# Mutating an antibody Fv against the Clp protease adapter ClpS 2

The target is ATP-dependent Clp protease adapter protein ClpS 2 from Frankliniella fusca, or possibly one domain of it.

Target sequence: MAPAAKTHKAVLQVLQSAKPKLRKAILDNSDRALVYAICEICDNLLRGNIPISESHKVKLRRHRDTIRQLAQRGEGWQVKKKTLEQTGGSFLPLLLTAVASVLPSLFQ

Starting Fv, with each chain numbered sequentially: VH: QVQLLESGGGLVQPGGSLRLSCAASGFTFSSYVMSWVRQAPGKGLEWVSGIWGTTLVTYYADSVKGRFTISRDNSKNTLYLQMNSLRAEDTAVYYCARMEWLLIRPIGLSYWGQGTLVTVSS VL: QSVLTQPPSASGTPGQRVTISCSGSSSNIGVNYVSWYQQLPGTAPKLLIYKDDERASGVPDRFSGSKSGTSASLAISGLQSEDEADYYCSADDDSLDGFVFGGGTKLTVL

Co-folded model of the target and the binder:
């Protein structure tokens, strides 16, 4: 519990600000738990559980298909990992910046 | 009470211009996406345009793109529709409406004005 | 032509249950919320149902919404004479990047 929670928090914070090469390396080596943490953020965005700015709503709306796919139940984590690898250059920094105020509470 | 009151409708010739206004009260205007919806006489509803509250990002139906411009003045709680190059098929009652939004997904038009009639004829 | 397809008319007698269909596609109803509007003669539209099946404030529970795949339905049970109106379905459409309506259904209460 504690080591996994600390690992996810630290890795998500690095993904938020990482340069493209580091972000790709982290995503390429991501495990099931990290992929599902990102998918949970997407699910909470669709449910309206995360307060975000209008600027981020407008920007994230351009990625609504990706957000729906990652939040969708019944798909395997490897399919979602592939989606993240295909879109991670622009989507993941935007997502994590948009939800930055709630990132600490995701690990409680 | 949420209230929306449209004005500025009237008779105009084809090719002419008209600006509609919608005065809003009873809610924090800048927090909401606002829309125009029109209804030709005896016809159904047609969404025309929408605008975000603070970013001012706009959307248009294909039927009006390039001819109509939606705008807002948050200091006056007023929504506008500038209509240029008007055609007979633009004849309609124009409604101002507030769009409810669940984060990145619109969920419906919760409040409507009573409408203002625009007639385009020679 | 409207992006969403509704029957142009429907009818029933007081006390009956009537349904109004709304047919769309994978770019609208299939991925986005459906809302329904009632328009009484000579008045502005009023939100009836939003988020597929949630009633707006003050709407009687005899109005209900449902969705399956790319189609939606409005049901009115215990039909009353004041339900005589035009009914519109609506959804966001991802391919048009805009909000779309059905063509409307005129409900007559016999």
């Amino acid at each position: 519990m504690a080591p996994a929670a600390k690992t996810h928090k630290a890795v998500l914070q690095v993904l938020q600000s990482a340069k493209p090469k580091l972000r790709k390396a982290i995503l390429d080596n991501s495990d099931r738990a990290l992929v599902y943490a990102i998918c949970e953020i997407c699910d909470n965005l669709l449910r309206g559980n995360i307060p975000i700015s209008e600027s981020h709503k407008v920007k994230l709306r351009r990625h609504r298909d990706t957000i729906r796919q990652l939040a969708q139940r019944g798909e395997g984590w490897q399919v979602k990992k592939k989606t993240l690898e295909q879109t991670g250059g622009s989507f993941l920094p935007l997502l994590l910046t948009a939800v930055a105020s709630v990132l600490p509470s995701l690990f409680q | 009470q949420v209230q929306l009151l449209e004005s500025g409708g009237g008779l105009v010739q084809p090719g002419g211009s008209l600006r509609l206004s919608c005065a809003a009260s009873g809610f924090t205007f800048s927090s909401y996406v606002m829309s125009w919806v029109r209804q030709a006489p005896g016809k159904g509803l047609e969404w025309v345009s929408g605008i975000w509250g603070t970013t001012l990002v706009t959307y248009y139906a294909d039927s009006v793109k390039g001819r109509f411009t939606i705008s807002r003045d948050n200091s006056k709680n007023t929504l506008y529709l500038q209509m240029n190059s008007l055609r007979a098929e633009d004849t309609a009652v124009y409604y101002c409406a507030r769009m409810e939004w669940l984060l990145i997904r619109p969920i419906g038009l919760s409040y409507w004005g009573q409408g203002t009639l625009v007639t385009v004829s020679s | 032509q409207s992006v969403l397809t509704q029957p142009p008319s429907a009818s029933g007698t007081p006390g009956q249950r009537v349904t109004i269909s709304c047919s769309g596609s994978s770019s609208n109803i299939g991925v986005n919320y459906v809302s329904w509007y009632q328009q009484l003669p000579g008045t502005a539209p009023k939100l009836l149902i939003y988020k597929d099946d949630e009633r707006a404030s003050g709407v009687p529970d005899r109005f209900s919404g449902s969705k399956s795949g790319t189609s939606a339905s409005l049901a009115i049970s215990g039909l009353q004479s004041e339900d005589e109106a035009d009914y519109y379905c609506s959804a966001d459409d991802d391919s048009l990047d805009g909000f779309v309506f059905g063509g409307g259904t005129k409900l007559t209460v016999l």

The structures and binding outcomes here are all predictions, with no experimental measurements behind them.

## Step 1: Heavy-chain T55H

The template is the best design so far, at this point the starting Fv. Mutating its heavy-chain T55 to histidine, in CDR-H2, makes predicted binding much weaker. T55 hydrogen-bonds to target E54 through both backbone and side chain, and rests against target E54 and S55. The mutant cannot be placed reliably on the target, so its contacts are unknown. A small hydroxyl side chain suits a close approach to a carboxylate, and an imidazole ring is probably too bulky to take over that role.

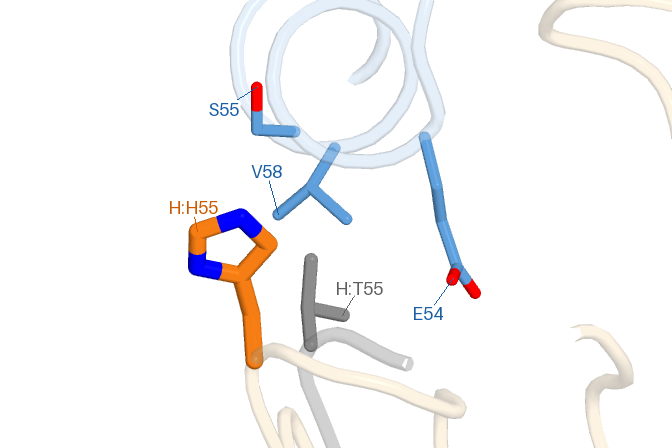
Heavy-chain T55H beside target E54, S55 and V58, with the old side chain in gray, the new one in orange and target residues in blue. Here and below, any dashes link polar atoms that lie close in one sampled model; the text goes by what most predictions agree on, which may be fewer bonds.

## Step 2: Heavy-chain W52H

Predicted binding is far weaker with W52H, also in CDR-H2. The template's indole lies against target E54, K57 and V58, along one helix, while the histidine mutant has no dependable binding pose. Histidine is smaller and more polar, and likely covers less of the valine and the aliphatic stems of the two charged residues.

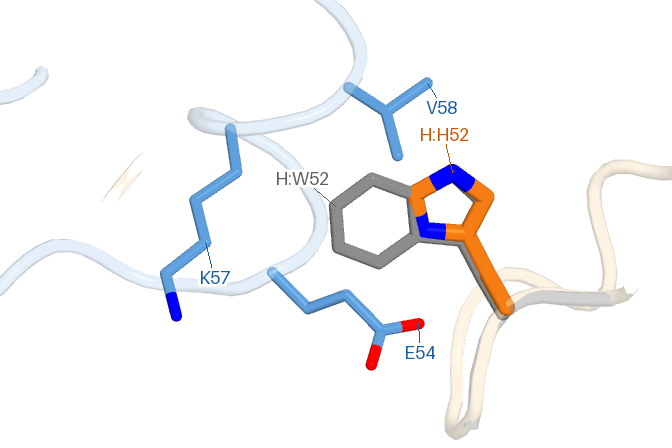
Heavy-chain W52H overlaid on the template's pose, with target E54, K57 and V58.

## Step 3: Light-chain D92Q

The CDR-L3 mutation D92Q sharply weakens predicted binding. D92 forms a salt bridge with target R61, and with glutamine in its place the modelled complex becomes uncertain. An amide can still accept a hydrogen bond from arginine, but it is neutral and here sits on a longer side chain. The lost charge pairing is the likeliest cause.

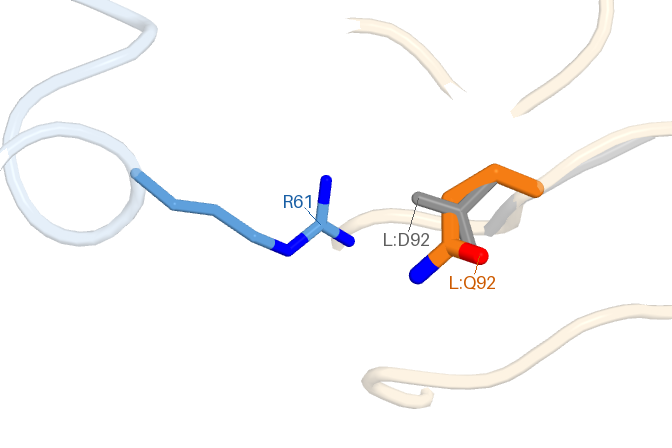
Light-chain D92Q laid onto the template's pose next to target R61.

## Step 4: Heavy-chain L56D

With L56D in CDR-H2, predicted binding is weaker. The leucine only grazes target E54, and the aspartate makes no lasting contact with the target. So little contact is lost that charge may be the better explanation: the mutation puts a carboxylate on the loop that holds the negatively charged E54.

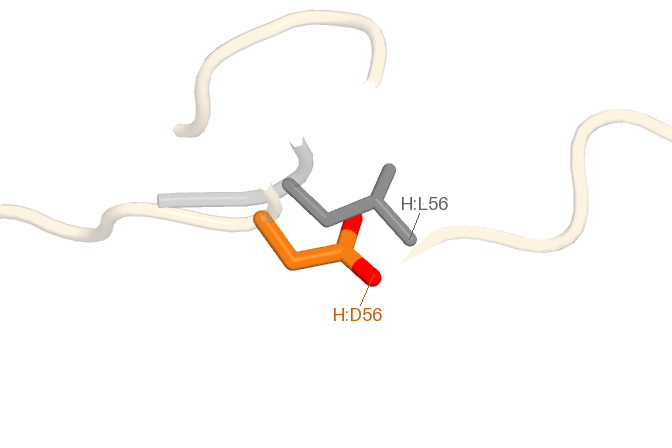
Heavy-chain L56D, with no target residue near enough to be drawn.

## Step 5: Light-chain D94Q

D94Q, in CDR-L3, leaves predicted binding much weaker. D94 lies against target R64 and forms salt bridges with target R64 and R68, although it also sits near the like charge of target D65. No reliable pose emerges for the mutant. Glutamine would relieve any repulsion from D65, but the attraction to the arginines appears to be worth considerably more.

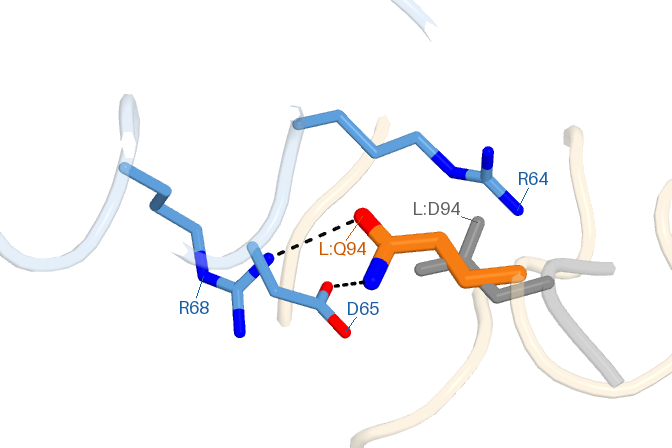
Light-chain D94Q with target R64, D65 and R68.

## Step 6: Light-chain F99W

Predicted binding is stronger with F99W in CDR-L3, and this mutant becomes the template. Neither the phenylalanine nor the tryptophan keeps a steady contact with the target, so the differences show up elsewhere. Heavy-chain R105 gains a hydrogen bond to the backbone of target L46. Meanwhile heavy-chain L103 loses its contact with target I52, and light-chain D97 loses its salt bridge to target R61.

This part of CDR-L3 usually lies close to the heavy chain, so the larger ring may shift how CDR-H3 is presented. The mix of gained and lost contacts does not by itself explain the improvement.

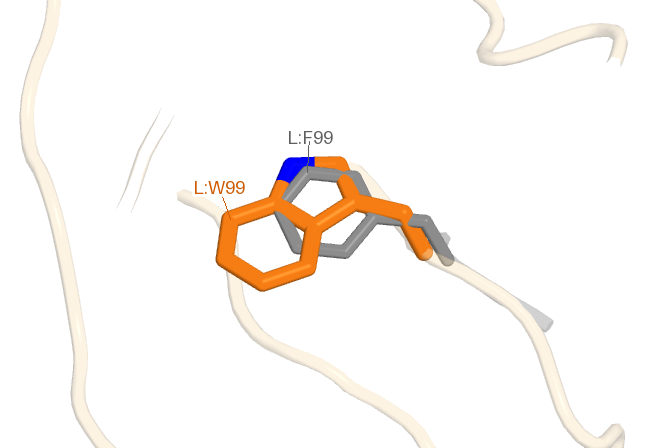
Light-chain F99W, which has no target residue close enough to show.

## Step 7: Heavy-chain W52F

On the new template, W52F gives far weaker predicted binding. The tryptophan's packing against target E54, K57 and V58 gives way to a complex that cannot be modelled with confidence. Phenylalanine is nonpolar, so polarity alone would not account for both this result and that of W52H. Both replacements have a single ring, which suggests that the site needs the breadth and shape of the indole.

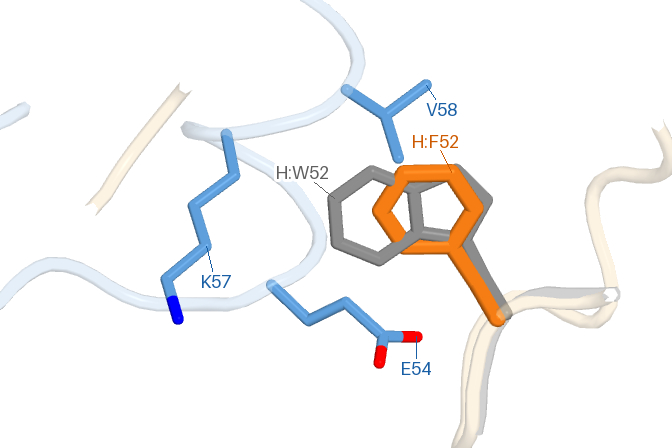
Heavy-chain W52F facing target E54, K57 and V58.

## Step 8: Light-chain D94F

Predicted binding becomes much weaker when D94 is changed to phenylalanine. The aspartate's salt bridges to target R64 and R68 are no longer possible, and the mutant's position on the target is unresolved. Aromatic rings can stack against arginine, but there is no sign that this compensates here. As with glutamine, the missing negative charge is the probable reason.

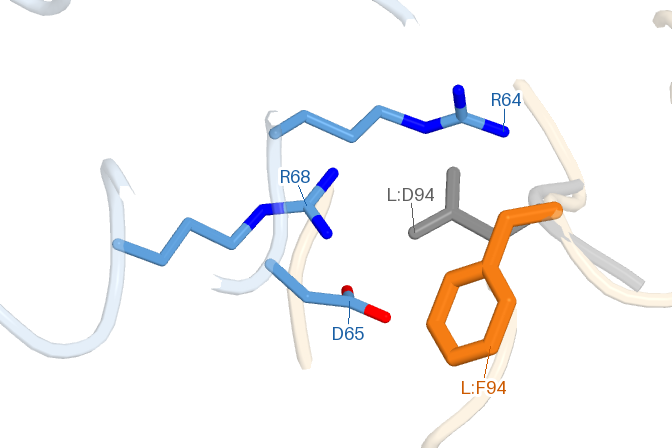
Light-chain D94F superimposed on the template's pose, with target R64, D65 and R68.

## Step 9: Heavy-chain G53R

G53R in CDR-H2 greatly weakens predicted binding. G53 hydrogen-bonds to target E54 through its backbone, whereas the arginine mutant yields no trustworthy pose. A positive charge might seem a natural partner for glutamate, but a backbone contact requires the loop to come very close. A long side chain may crowd that approach or disturb a turn that depends on glycine's flexibility.

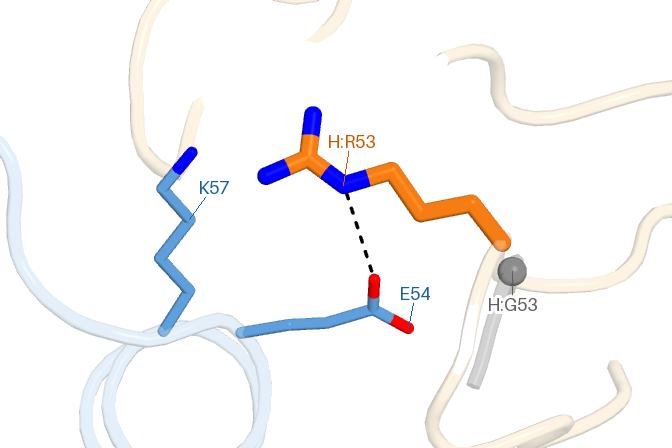
Heavy-chain G53R near target E54 and K57.

## Step 10: Heavy-chain P106W

The CDR-H3 mutation P106W makes predicted binding weaker. Proline only brushes target R61, while tryptophan packs against it. Heavy-chain I104 also picks up a contact with target I67, and light-chain D92 gains a salt bridge to target R64. Against these gains, heavy-chain W101 no longer rests on R61 and heavy-chain R105 loses its hydrogen bond to the target L46 backbone. Proline restricts the backbone, so removing it may rearrange the loop at a cost that the added contacts do not repay.

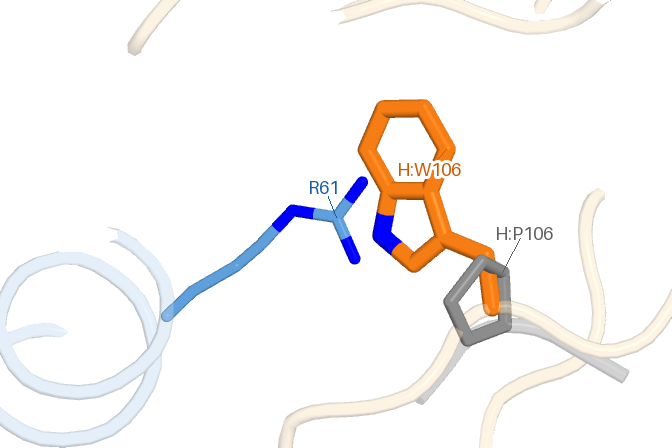
Heavy-chain P106W alongside target R61.

## Step 11: Light-chain V31N

Predicted binding is essentially unchanged by V31N in CDR-L1, and the template keeps its valine. Both side chains lie against target R68. In the mutant, heavy-chain I104 reaches target I67, light-chain D97 regains its salt bridge to target R61, and light-chain D94 trades its packing on target R64 for a backbone hydrogen bond to it. These shifts bring no net benefit, and the position seems to accept a small side chain of either polarity.

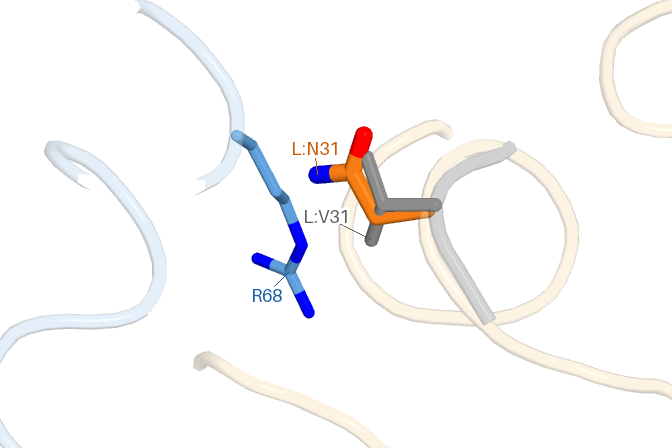
Light-chain V31N next to target R68.

## Step 12: Heavy-chain P106Q

With glutamine in place of P106, predicted binding is far weaker. The proline has only a marginal contact with target R61, yet the mutant cannot be positioned with any certainty. Since a large aromatic residue and a flexible polar one both do worse than proline, its value probably lies in shaping CDR-H3. Tryptophan's packing on R61 may be why that mutation costs less.

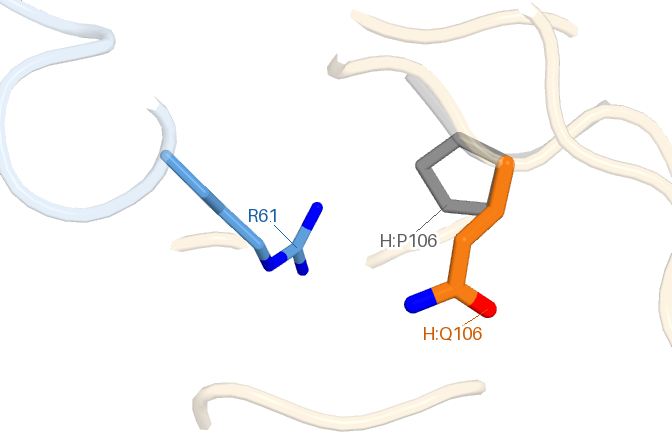
Heavy-chain P106Q and target R61.

## Step 13: Heavy-chain T55R

T55R makes predicted binding much weaker. Threonine hydrogen-bonds to target E54 and fits against target E54 and S55, while the arginine mutant has no well-defined pose. Arginine could in principle pair with the glutamate, but like histidine it is much larger than threonine. The two results suggest that a compact hydrogen-bonding side chain matters more here than an opposite charge.

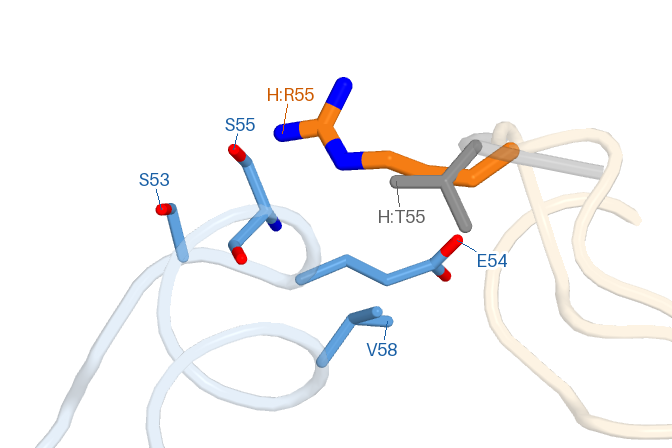
Heavy-chain T55R overlaid on the template's pose, with target S53, E54, S55 and V58.

## Step 14: Heavy-chain L103G

L103G in CDR-H3 gives stronger predicted binding and is carried forward in the template, alongside light-chain F99W. The leucine packs against target L45, G48 and I50, where a helix ends and a loop begins. Glycine makes only glancing contact with target L45, G48 and K57. Heavy-chain I104 also stops packing on target R61, though its backbone hydrogen bond to that residue remains.

The contacts alone do not explain the gain, since packing is lost. The leucine may be an awkward fit, or glycine may let CDR-H3 adopt a more comfortable backbone conformation against the target.

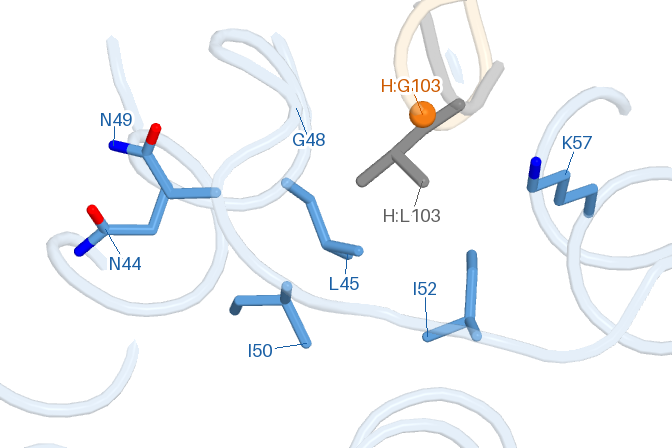
Heavy-chain L103G among target N44, L45, G48, N49, I50, I52 and K57.

## Step 15: Light-chain D94H

Predicted binding is again much weaker with a mutation at D94, this time to histidine. The salt bridges to target R64 and R68 depend on the carboxylate, and without it no convincing pose is found. Histidine can form hydrogen bonds but is neutral or positive. Glutamine, phenylalanine and histidine differ widely in shape and polarity, so their shared lack of negative charge is the simplest explanation.

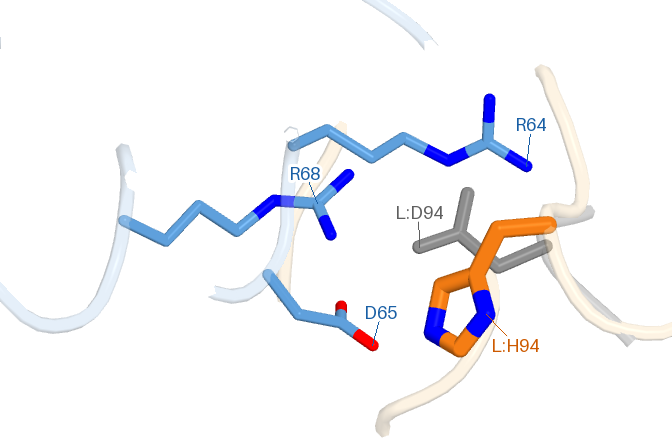
Light-chain D94H placed on the template's pose, with target R64, D65 and R68.

## Step 16: Light-chain N32R

N32R in CDR-L1 leads to far weaker predicted binding. The asparagine hydrogen-bonds to target R68, and the arginine mutant cannot be placed dependably. Asparagine offers an oxygen that can accept a hydrogen bond from a guanidinium group. Arginine instead brings donors, bulk and positive charge, which likely conflict with target R68 and nearby R64.

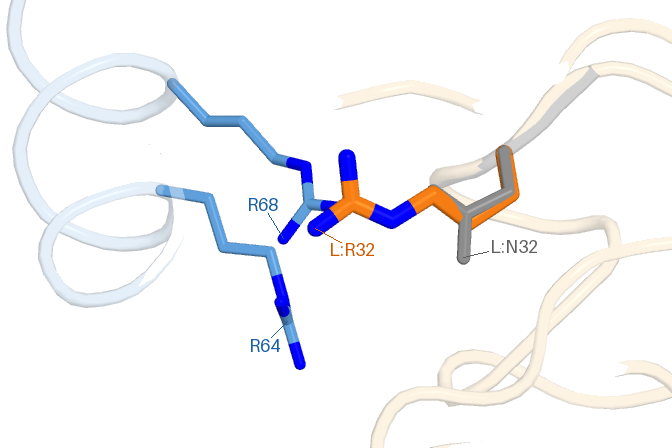
Light-chain N32R laid onto the template's pose near target R64 and R68.

## Step 17: Heavy-chain T54K

T54K in CDR-H2 leaves predicted binding about the same and is not kept. Threonine hydrogen-bonds to target E54 through backbone and side chain. Lysine keeps the backbone bond and lies against E54 without forming a salt bridge, while heavy-chain G53 loses its own backbone bond to E54. The new packing and favorable charge may offset the lost hydrogen bonds. This position appears to have more room than its neighbors G53 and T55.

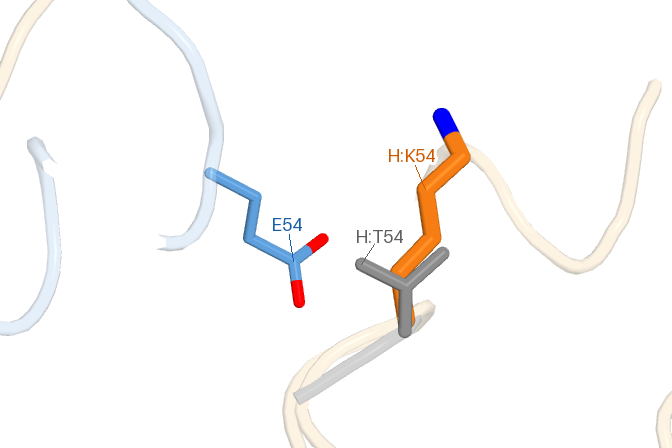
Heavy-chain T54K beside target E54.

## Step 18: Heavy-chain Y59R

Predicted binding holds level with Y59R in CDR-H2, so the template stays as it is. Tyrosine makes only slight contact with target R61. Arginine puts a like charge near that residue, and light-chain D97 loses its salt bridge to target R64. Both changes look unfavorable, and the contacts do not show why they cost so little.

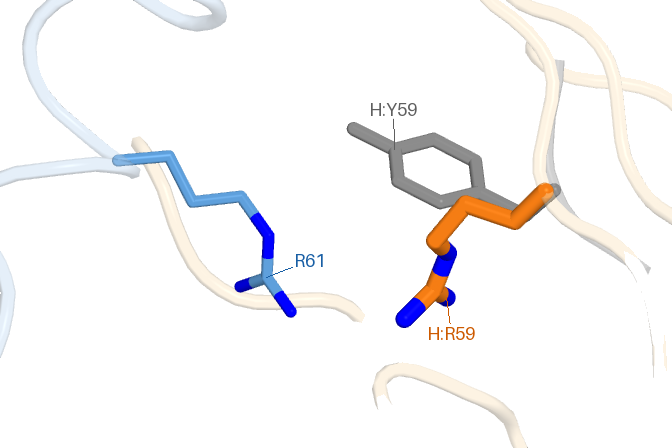
Heavy-chain Y59R with target R61.

## The final design

The best design combines light-chain F99W with heavy-chain L103G. Its predicted binding is much stronger than that of the starting Fv, and its interface is modelled with moderate confidence.

Final sequence: VH: QVQLLESGGGLVQPGGSLRLSCAASGFTFSSYVMSWVRQAPGKGLEWVSGIWGTTLVTYYADSVKGRFTISRDNSKNTLYLQMNSLRAEDTAVYYCARMEWLGIRPIGLSYWGQGTLVTVSS VL: QSVLTQPPSASGTPGQRVTISCSGSSSNIGVNYVSWYQQLPGTAPKLLIYKDDERASGVPDRFSGSKSGTSASLAISGLQSEDEADYYCSADDDSLDGWVFGGGTKLTVL

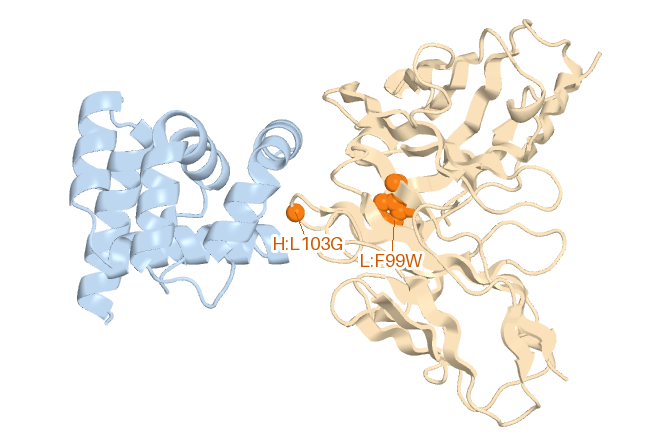
The whole final complex, with the target in pale blue, the Fv in pale orange and the side chains that differ from the start as orange spheres.

## What this target wants from a binder

The predictions favor acidic and hydrogen-bond-accepting side chains opposite target R61, R64 and R68. Light-chain D92 pairs with R61, D94 with R64 and R68, and D97 with R64, while light-chain N32 hydrogen-bonds to R68. Neutralizing D92 or D94, or putting arginine at N32, is heavily penalized. Light-chain position 31 accepts either valine or asparagine.

Around target E54, the predictions favor a closely fitting CDR-H2. Heavy-chain G53 and T55 appear to need their small size to hydrogen-bond to the glutamate, and heavy-chain W52 its full indole to cover E54, K57 and V58. Lysine is tolerated at heavy-chain position 54, but aspartate at position 56 is best avoided. None of the added positive charges improves predicted binding.

In CDR-H3, heavy-chain W101 rests on target R61, L102 on R47 and G48, and I104 on L46 and K57, while R105 hydrogen-bonds to the L46 backbone. None of these is tested by mutation. The predictions favor supporting them with proline at heavy-chain 106, glycine at heavy-chain 103 and tryptophan at light-chain 99. These residues make little or no contact with the target, which suggests that the shape of the loop counts for more here than extra side-chain packing.